# What makes a better binder for a GBBH-like N-terminal domain?

The target is a gamma-butyrobetaine hydroxylase-like N-terminal domain-containing protein from Pseudoalteromonadaceae.

Target sequence: MYIVTKLHYHRKSKKLDIVFDDGLECSLTSEFLRTHSPSAQVQGHGTGMKLVLNKQHVAITKLEPVGHYAVRLSFDDGHNSGLYSWQYLRTLSTDHDTLWESYQQRVQEHNETEHTVPIKFVP

Starting binder sequence: QAQNEAFVRRILSEIRARRERRINGWVLDEFSVDGTIIIVGLKRVSDGSQLIRILNLEELKRFLQ

Co-folded model of the target and the binder:
């Protein structure tokens, strides 16, 4: 079990620095945290994670410790239903590149299906 | 147990005094004790940056030395 010993949210860069008890350190953007929120609104109810879009500029407004095992993050878009356990933060930290690449691929696929090429009929 | 609680309360008073005046605008925002775990939250007034430390008692003692 991993334990977070320090959280430092940098308001200007919108990055959360995380230090774990084994010495691992990671810096995660507010956008990444928001788009991968553990909230049911994002994770779904067995239907897969929802694609959360247009969060490039989101910021965290509050970090609220819950016991000594998790933190609730409130974002300036009104989302505050995500409870980030230390284990979940560890997963986000260790799997960041894979998760971010997967998210970006989903965004690209979404954007491609939202763009239609007009079909012209040749008489 | 009671000795630890009195020590923690004294430390809280020192942190509040120091954080508000001596650490460039960092203000104590959160403090809680759950058994041997101490959670200290600070907020920087100038930009809204936030710092949370999760410490045991020995780490808190060193933090304040």
């Amino acid at each position: 079990m991993y334990i977070v010993t320090k959280l430092h949210y940098h308001r200007k860069s919108k990055k959360l620095d995380i230090v774990f008890d084994d010495g691992l350190e990671c810096s995660l953007t507010s956008e990444f945290l928001r788009t991968h929120s553990p909230s049911a609104q994002v994770q779904g109810h067995g239907t897969g994670m929802k694609l959360v879009l247009n969060k490039q500029h989101v910021a965290i407004t509050k970090l609220e410790p819950v016991g000594h095992y998790a933190v609730r993050l409130s974002f300036d878009d009104g989302h505050n239903s995500g409870l980030y356990s230390w284990q979940y933060l560890r997963t986000l930290s260790t799997d960041h590149d894979t998760l971010w690449e997967s998210y970006q691929q989903r965004v690209q696929e979404h954007n491609e299906t939202e763009h239609t090429v007009p079909i012209k009929f040749v008489p | 147990q009671a000795q630890n609680e009195a020590f923690v309360r004294r430390i809280l008073s020192e942190i509040r005094a120091r954080r508000e005046r001596r650490i460039n605008g960092w203000v104590l925002d959160e403090f809680s004790v759950d058994g041997t775990i101490i959670i200290v939250g600070l907020k920087r007034v100038s930009d809204g940056s936030q710092l949370i430390r999760i410490l045991n008692l020995e780490e808190l003692k060193r933090f304040l030395q």

Every structure and every change in binding described here is a computer model's prediction; none of it has been measured.

## Step 1: E30D, I39Q, Q50P, I54V

Problem: Claim: the E30D, I39Q, Q50P, I54V variant is a better binder than the parent sequence. Agree or disagree?

Solution: Disagree; it is predicted to bind far worse, and the model can't place it reliably on the target. In the parent, the binder's E30 (strand 1) touches the target's P65, and I39 (strand 2) touches P65 and H68. On strand 3, Q50 pairs backbone to backbone with Y9, its side chain hydrogen-bonds to the backbone of T61 and L63, and I54 pairs with T5 while covering V4 and W86. Proline fits poorly in a strand, so Q50P may be part of the trouble, but the four mutations can't be separated.

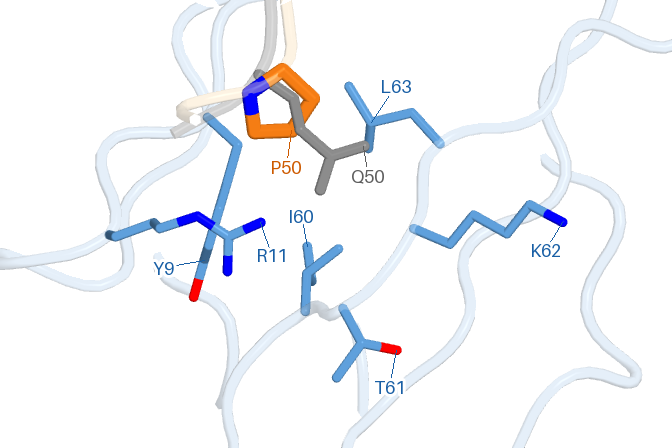
Q50P with the old side chain in gray, the new one in orange and target residues including Y9, T61 and L63 in blue. Only one of the repeated predictions is pictured each time, with dashes for its possible hydrogen bonds; the text goes by what most predictions agree on, which may be fewer bonds.

## Step 2: I39E, L51R, I52T, R53Y

Problem: Does the set I39E, L51R, I52T, R53Y make this binder a better binder?

Solution: No, a far worse one by prediction, again without a dependable placement. I39 sits against P65 and H68. Along strand 3, L51 touches K6 and H8, I52 pairs with the backbone of L7 and nestles against L7, L63 and P65, and R53 lies along K6. Two greasy residues, I39 and I52, become polar beside greasy target residues, which probably costs binding. The model doesn't show which mutation matters most.

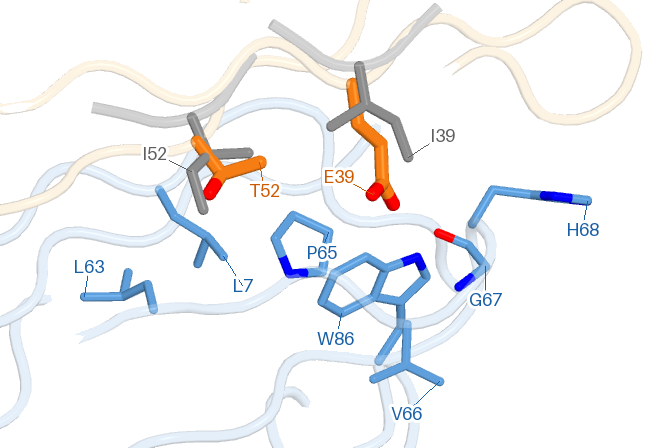
I52T and I39E laid onto the earlier design's pose, near L7, L63, P65 and H68 of the target.

## Step 3: N4Y, R16Q, I37D, G48D

Problem: Is the combination N4Y, R16Q, I37D, G48D harmful or helpful?

Solution: Harmful, apparently: the predicted binding is worse. N4 and R16 lie on helix 1, away from the target, and their replacements stay away too. G48, at the start of strand 3, only grazes R11, and D48 does the same. The visible change is on strand 2, where I37 rests on H68 but D37 hardly reaches it. Aspartate is smaller and charged, so it likely makes a poorer greasy contact. I54 also loses V4 and W86, a shift the mutations don't obviously explain.

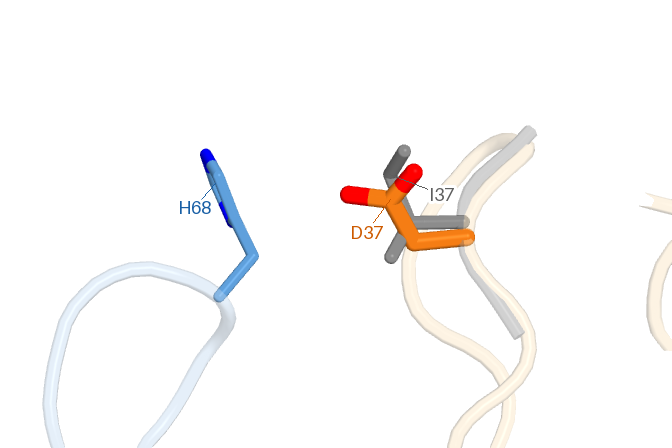
I37D beside the target's H68.

## Step 4: I39E, G48N, L51E, I52L

Problem: I need a binder at least as good as the parent sequence. Does the I39E, G48N, L51E, I52L variant clear that bar?

Solution: No, it falls far short in the model, which finds no trustworthy placement. The parent's I39 covers P65 and H68, L51 covers K6 and H8, and I52 pairs with L7 while filling the space by L63 and P65. G48 makes only a marginal contact with R11. Glutamate at 39 puts a charge where a greasy side chain met a proline, a plausible cost. Leucine at 52 is a milder swap, and its own effect is hidden by the others.

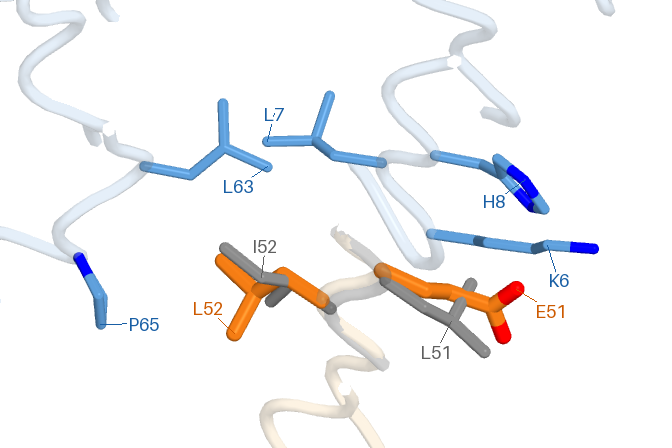
I52L and L51E near K6, L7, H8, L63 and P65 of the target.

## Step 5: I39V, S49F, L51A, R53N

Problem: Claim: the variant with I39V, S49F, L51A and R53N is a better binder than the parent sequence. Agree or disagree?

Solution: Disagree; the prediction is far worse, with no pose to rely on. I39 meets P65 and H68 from strand 2. On strand 3, the side chain of S49 hydrogen-bonds to the backbone of R11, L51 touches K6 and H8, and R53 touches K6. Phenylalanine can't make a side-chain hydrogen bond like serine's, and alanine offers much less surface than leucine. Either could contribute, but nothing here isolates them.

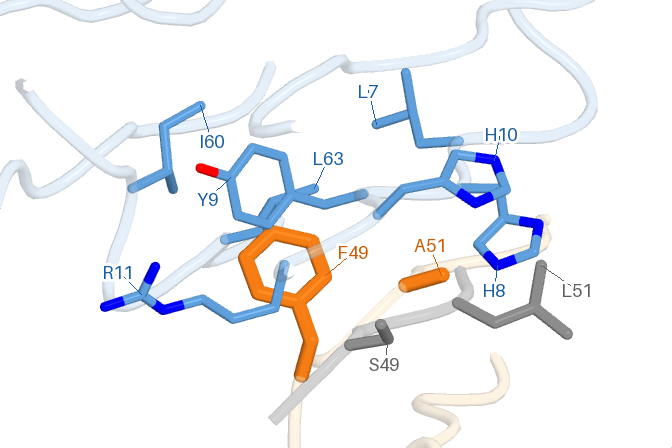
S49F and L51A laid onto the earlier design's pose, near H8, H10 and R11 of the target.

## Step 6: I37A, S49N, I52M, R53E

Problem: Do I37A, S49N, I52M and R53E together make this binder a better binder?

Solution: No, a far worse one, the model predicts, although this time the pose is clear. N49 keeps the bond to R11's backbone and adds contact with H10. M52 keeps its pairing with L7 and its greasy neighbors, and gains V71. E53 still lies against K6. But A37 no longer reaches H68, probably because alanine is so small. Q50 also loses its bond to L63's backbone, and I54 loses W86. Extra local contacts evidently don't guarantee a better prediction.

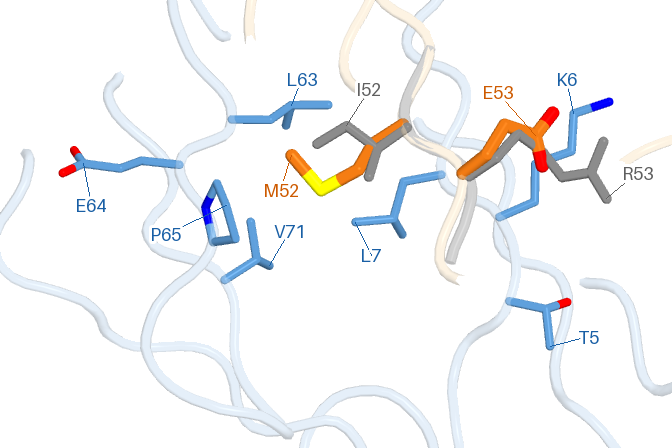
I52M and R53E near K6, L7, L63, P65 and V71 of the target.

## Step 7: I39D, D47G, L51F, I52L

Problem: Is the set I39D, D47G, L51F, I52L harmful or helpful?

Solution: Harmful, apparently, and by a large predicted margin; the model loses its grip on the pose. D47, in the loop before strand 3, sits by the target's K12, while I39 meets P65 and H68. L51 touches K6 and H8, and I52 pairs with L7 beside L63 and P65. Glycine removes the acidic side chain near a lysine, and aspartate puts a charge beside P65. Both look unfavorable, though neither is tested alone.

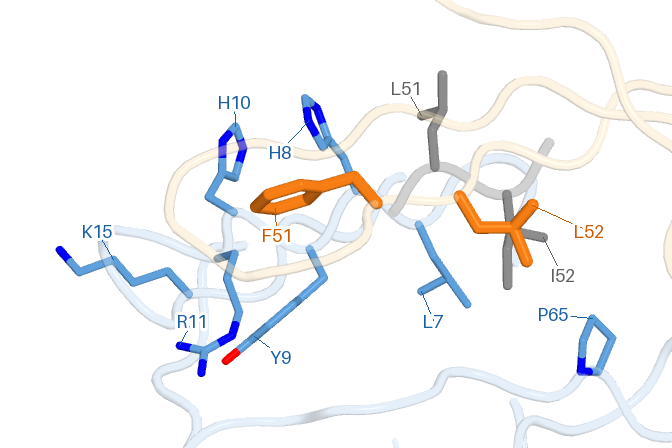
I52L and L51F laid onto the earlier design's pose, near L7, H8 and P65 of the target.

## Step 8: W26P, E30Q, D47N, I52V

Problem: I need a binder at least as good as the parent sequence. Does the W26P, E30Q, D47N, I52V variant clear that bar?

Solution: No, it is predicted to fall far short, and its placement is uncertain. W26, in a loop, brushes H8; E30 touches P65; D47 sits by K12; and I52 pairs with L7 and fills the space by L63 and P65. Proline takes away an aromatic ring near a histidine, and asparagine drops the negative charge near K12. These are possible costs, not proven ones. Valine at 52 stays greasy but is smaller.

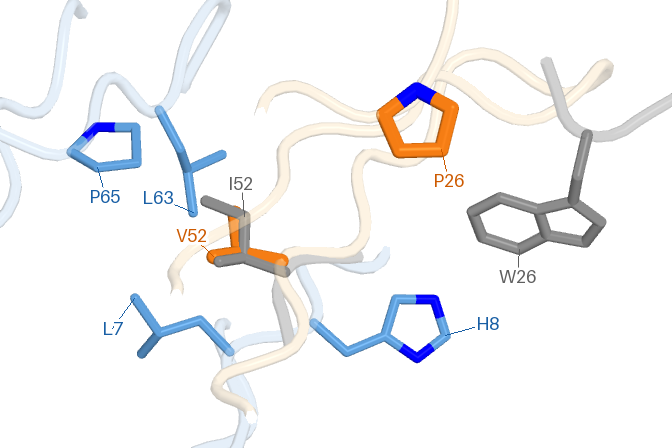
I52V and W26P near L7, H8, L63 and P65 of the target.

## Step 9: I37Y, S49V, Q50L, R53N

Problem: Claim: the I37Y, S49V, Q50L, R53N variant is a better binder than the parent sequence. Agree or disagree?

Solution: Disagree; the model expects far worse binding and offers no reliable pose. I37 covers H68, and R53 lies along K6. S49 and Q50 are the strand 3 residues whose side chains hydrogen-bond to the target's backbone, S49 at R11 and Q50 at T61 and L63. Valine and leucine side chains can't form such bonds, which likely hurts, though all four mutations arrive together.

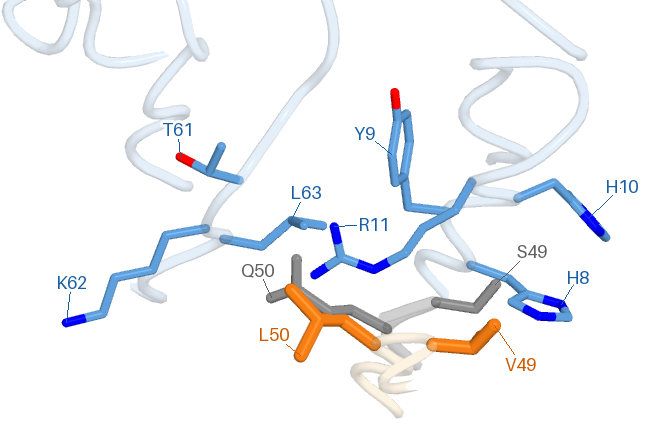
Q50L and S49V near Y9, R11, T61 and L63 of the target.

## Step 10: E5Y, I15R, Q50Y, E58P

Problem: Does the combination E5Y, I15R, Q50Y, E58P make this binder a better binder?

Solution: No, a far worse one in the prediction, with no convincing placement. E5 and I15 on helix 1 and E58 on helix 2 don't touch the target in the parent, so any harm from them would probably come through the binder's own fold. Q50 does touch it, bonding with Y9, T61 and L63 and lying against K62. Tyrosine is much bulkier than glutamine and may not fit there. The model can't divide the blame.

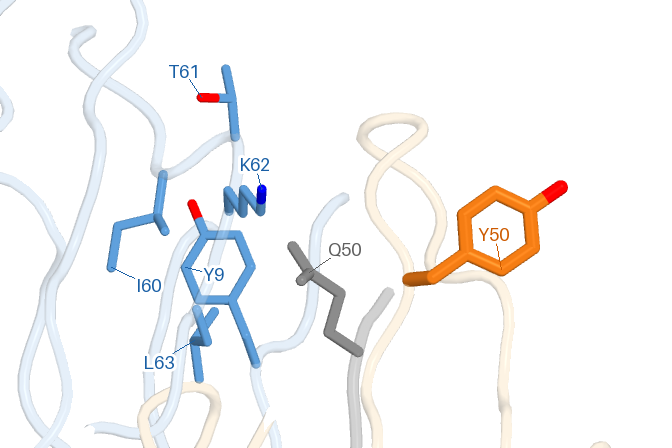
Q50Y laid onto the earlier design's pose, near Y9, T61, K62 and L63 of the target.

## Step 11: E30K, D34E, L51I, I52R

Problem: Are E30K, D34E, L51I and I52R, taken together, harmful or helpful?

Solution: Harmful, apparently; predicted binding is far worse and the pose is not dependable. On strand 1, E30 touches P65 and D34 hydrogen-bonds to H68. On strand 3, L51 meets K6 and H8, while I52 pairs with L7 and sits among L7, L63 and P65. Arginine at 52 brings a long, charged side chain into greasy surroundings, a likely problem, but one that can't be separated from the other three.

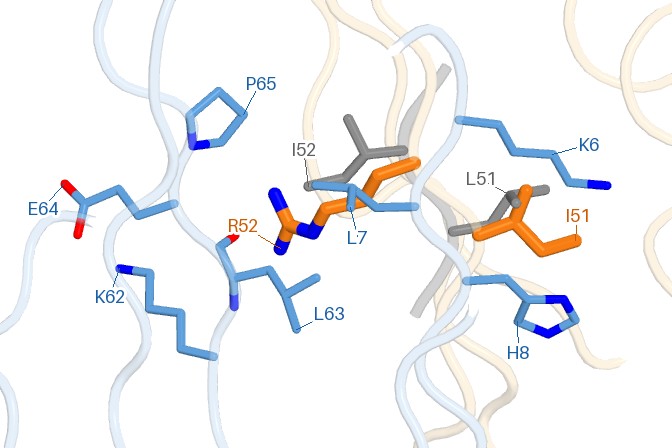
I52R and L51I laid onto the earlier design's pose, near L7, H8, L63 and P65 of the target.

## Step 12: V8A, I37V, I39V, S49D

Problem: I need a binder at least as good as the parent sequence. Does the V8A, I37V, I39V, S49D variant clear that bar?

Solution: Yes, and it surpasses it in the model's prediction, so all four mutations carry forward. V8A is on helix 1, away from the target. V37 still covers H68, and V39 still covers P65 and H68. The new contacts come at 49: D49 keeps the bond to R11's backbone, adds one to H8, and touches H8 and H10. An acidic side chain plausibly suits this pair of histidines, though the gain belongs to the set.

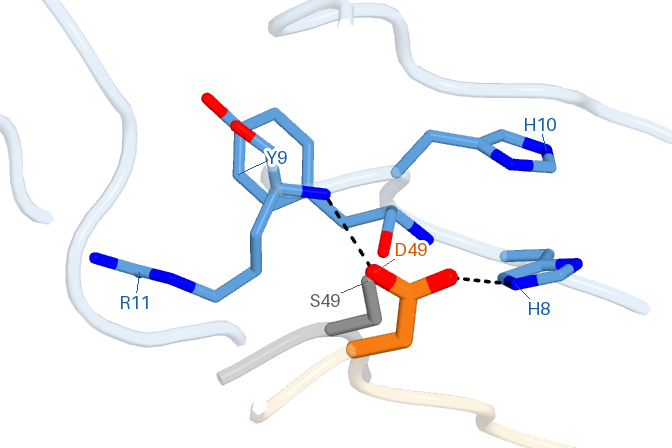
S49D near H8, H10 and R11 of the target.

## Step 13: L51F

Problem: Claim: the L51F variant is a better binder than the new parent sequence. Agree or disagree?

Solution: Disagree; it is predicted to bind far worse, and here a single mutation is responsible. F51 still touches K6 and H8, just as L51 does. The losses are nearby: W26 no longer meets H8, and V39 no longer meets H68. Phenylalanine is larger than leucine, so it may be crowding its neighbors.

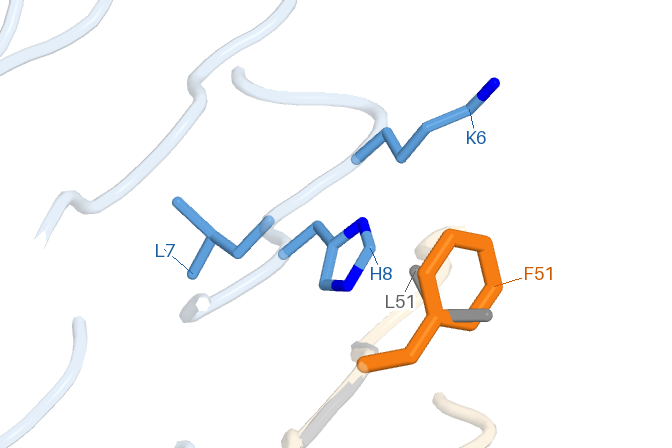
L51F near K6, L7 and H8 of the target.

## Step 14: D49E, L51P, I52L, R53K

Problem: Does the set D49E, L51P, I52L, R53K make this binder a better binder?

Solution: No, a far worse one, according to the model, which can't settle on a pose. These are four neighbors in strand 3. D49 bonds with H8 and R11's backbone, L51 touches K6 and H8, I52 pairs with L7, and R53 lies along K6. Three of the swaps are conservative; L51P is not, since proline tends to disrupt strands. It is a reasonable suspect, but not an isolated one.

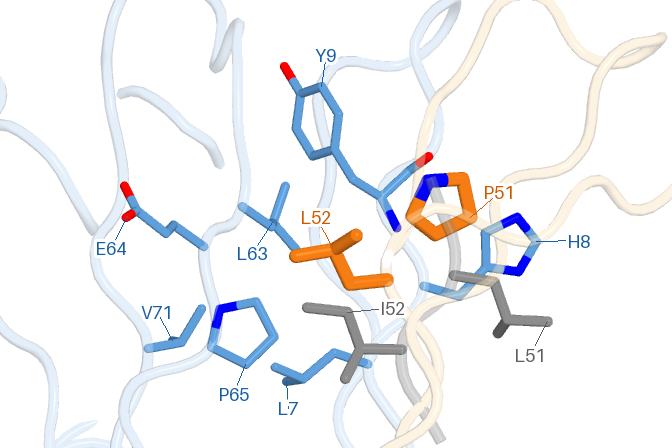
I52L and L51P laid onto the earlier design's pose, near L7, H8, L63 and P65 of the target.

## Step 15: G48D, D49S, Q50I, L51T

Problem: Is the combination G48D, D49S, Q50I, L51T harmful or helpful?

Solution: Harmful, apparently, with predicted binding far worse. There are gains: D48 forms a hydrogen bond to R11 through its own backbone, and T51 bonds to H8 while keeping K6. But S49 holds only R11's backbone, giving up H8 and H10. I50 keeps its pairing with Y9 but loses the bonds to T61 and L63, as expected of a side chain that can't hydrogen-bond. E30's contact with P65 and V39's with H68 vanish too.

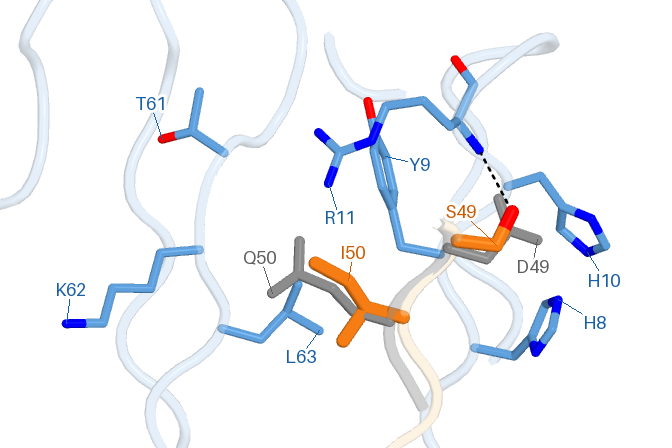
Q50I and D49S near H8, H10, T61 and L63 of the target.

## Step 16: R16L

Problem: I need a binder at least as good as the parent sequence. Does the R16L variant clear that bar?

Solution: Yes, and it is predicted to surpass it, so L16 joins the parent. The mutation is alone, so the credit is its own, yet position 16 is on helix 1 and touches nothing on the target before or after. The contacts don't explain the gain. An effect on the binder's own fold is possible.

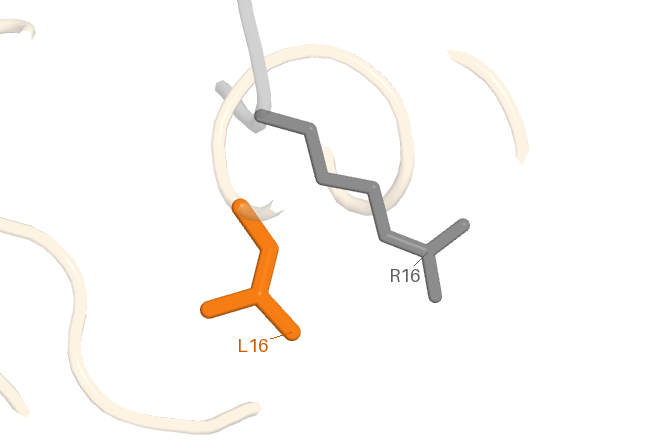
R16L on the binder's helix 1, with no target residue close enough to draw.

## Step 17: R19P, E20D, E30R, K43R

Problem: Claim: the R19P, E20D, E30R, K43R variant is a better binder than the parent sequence. Agree or disagree?

Solution: Agree, it binds better in the model's estimate, and all four mutations are kept. R19 and E20 (a loop) and K43 (strand 2) are away from the target, as are their replacements. At the interface, E30 gives up its contact with P65, and R30 ends up near K62, positive beside positive. That looks unfavorable on charge alone, so the contacts don't account for the improvement.

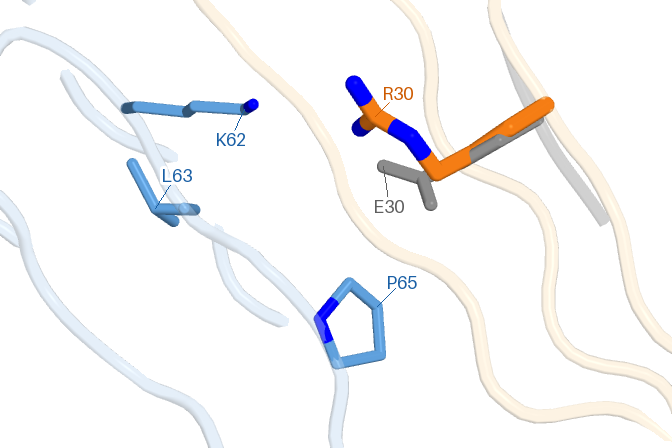
E30R near K62, L63 and P65 of the target.

## Step 18: D34E, D49N, Q50I, L51K

Problem: Do D34E, D49N, Q50I and L51K make this binder a better binder?

Solution: No, a worse one, the model predicts. E34 keeps D34's contact with H68 and adds a hydrogen bond. N49 keeps R11's backbone and H10 but loses H8. I50 still pairs with Y9 and now touches its side, but its bond to T61's backbone is gone. K51 loses H8 and sits beside K6, where two positive charges probably repel. No single mutation can be blamed.

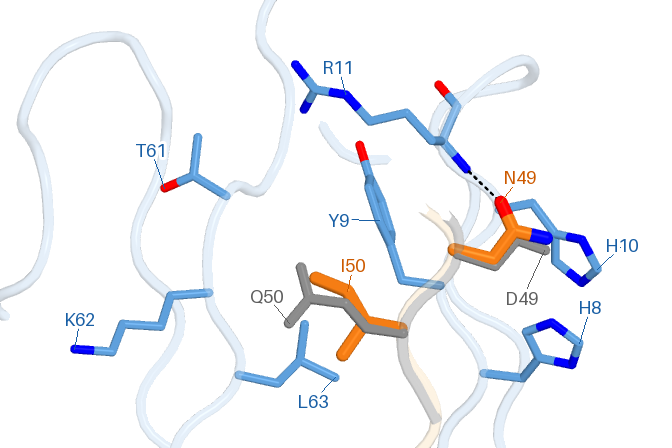
Q50I and D49N near H8, H10, T61 and L63 of the target.

The best design is therefore the parent from step 17, predicted to bind far better than the starting sequence.

Final binder sequence: QAQNEAFARRILSEILARPDRRINGWVLDRFSVDGTVIVVGLRRVSDGDQLIRILNLEELKRFLQ

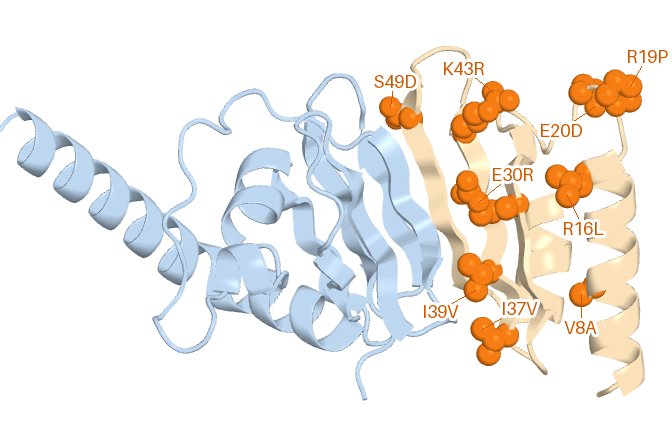
The whole final complex, with the target in pale blue, the binder in pale orange and the side chains that differ from the start as orange spheres.

## What this target wants from a binder

The predictions favor a binder whose strand 3 pairs along the target's T5, L7 and Y9 through I54, I52 and Q50. Positions 52 and 54 sit in greasy surroundings and keep isoleucine throughout. Every replacement at 52, even leucine, valine or methionine, came in a losing set, though never alone. At 50, glutamine also reaches the target's backbone, which the greasy replacements can't do with their side chains.

Position 51 gives the firmest warning: keep leucine, because phenylalanine alone is predicted to do great harm. At 49, aspartate looks well suited to H8, H10 and R11's backbone; serine, asparagine and glutamate appeared in losing sets when they replaced it. R53, beside K6, is best left alone for now, since all its replacements came in losing company.

On strand 2, positions 37 and 39 favor compact, greasy side chains against H68 and P65. Valine works at both in the best design, while charged replacements appeared only in losing sets. On strand 1, aspartate at 34 remains the safe choice by H68. Arginine at 30 is accepted despite K62, but lysine there was part of a losing set, so charge alone is a poor guide.

Avoid proline within strand 3 and charge in the greasy patch around L7, L63 and P65, bearing in mind that neither was tested alone. Finally, look beyond the interface: R16L is predicted to help without touching the target at all.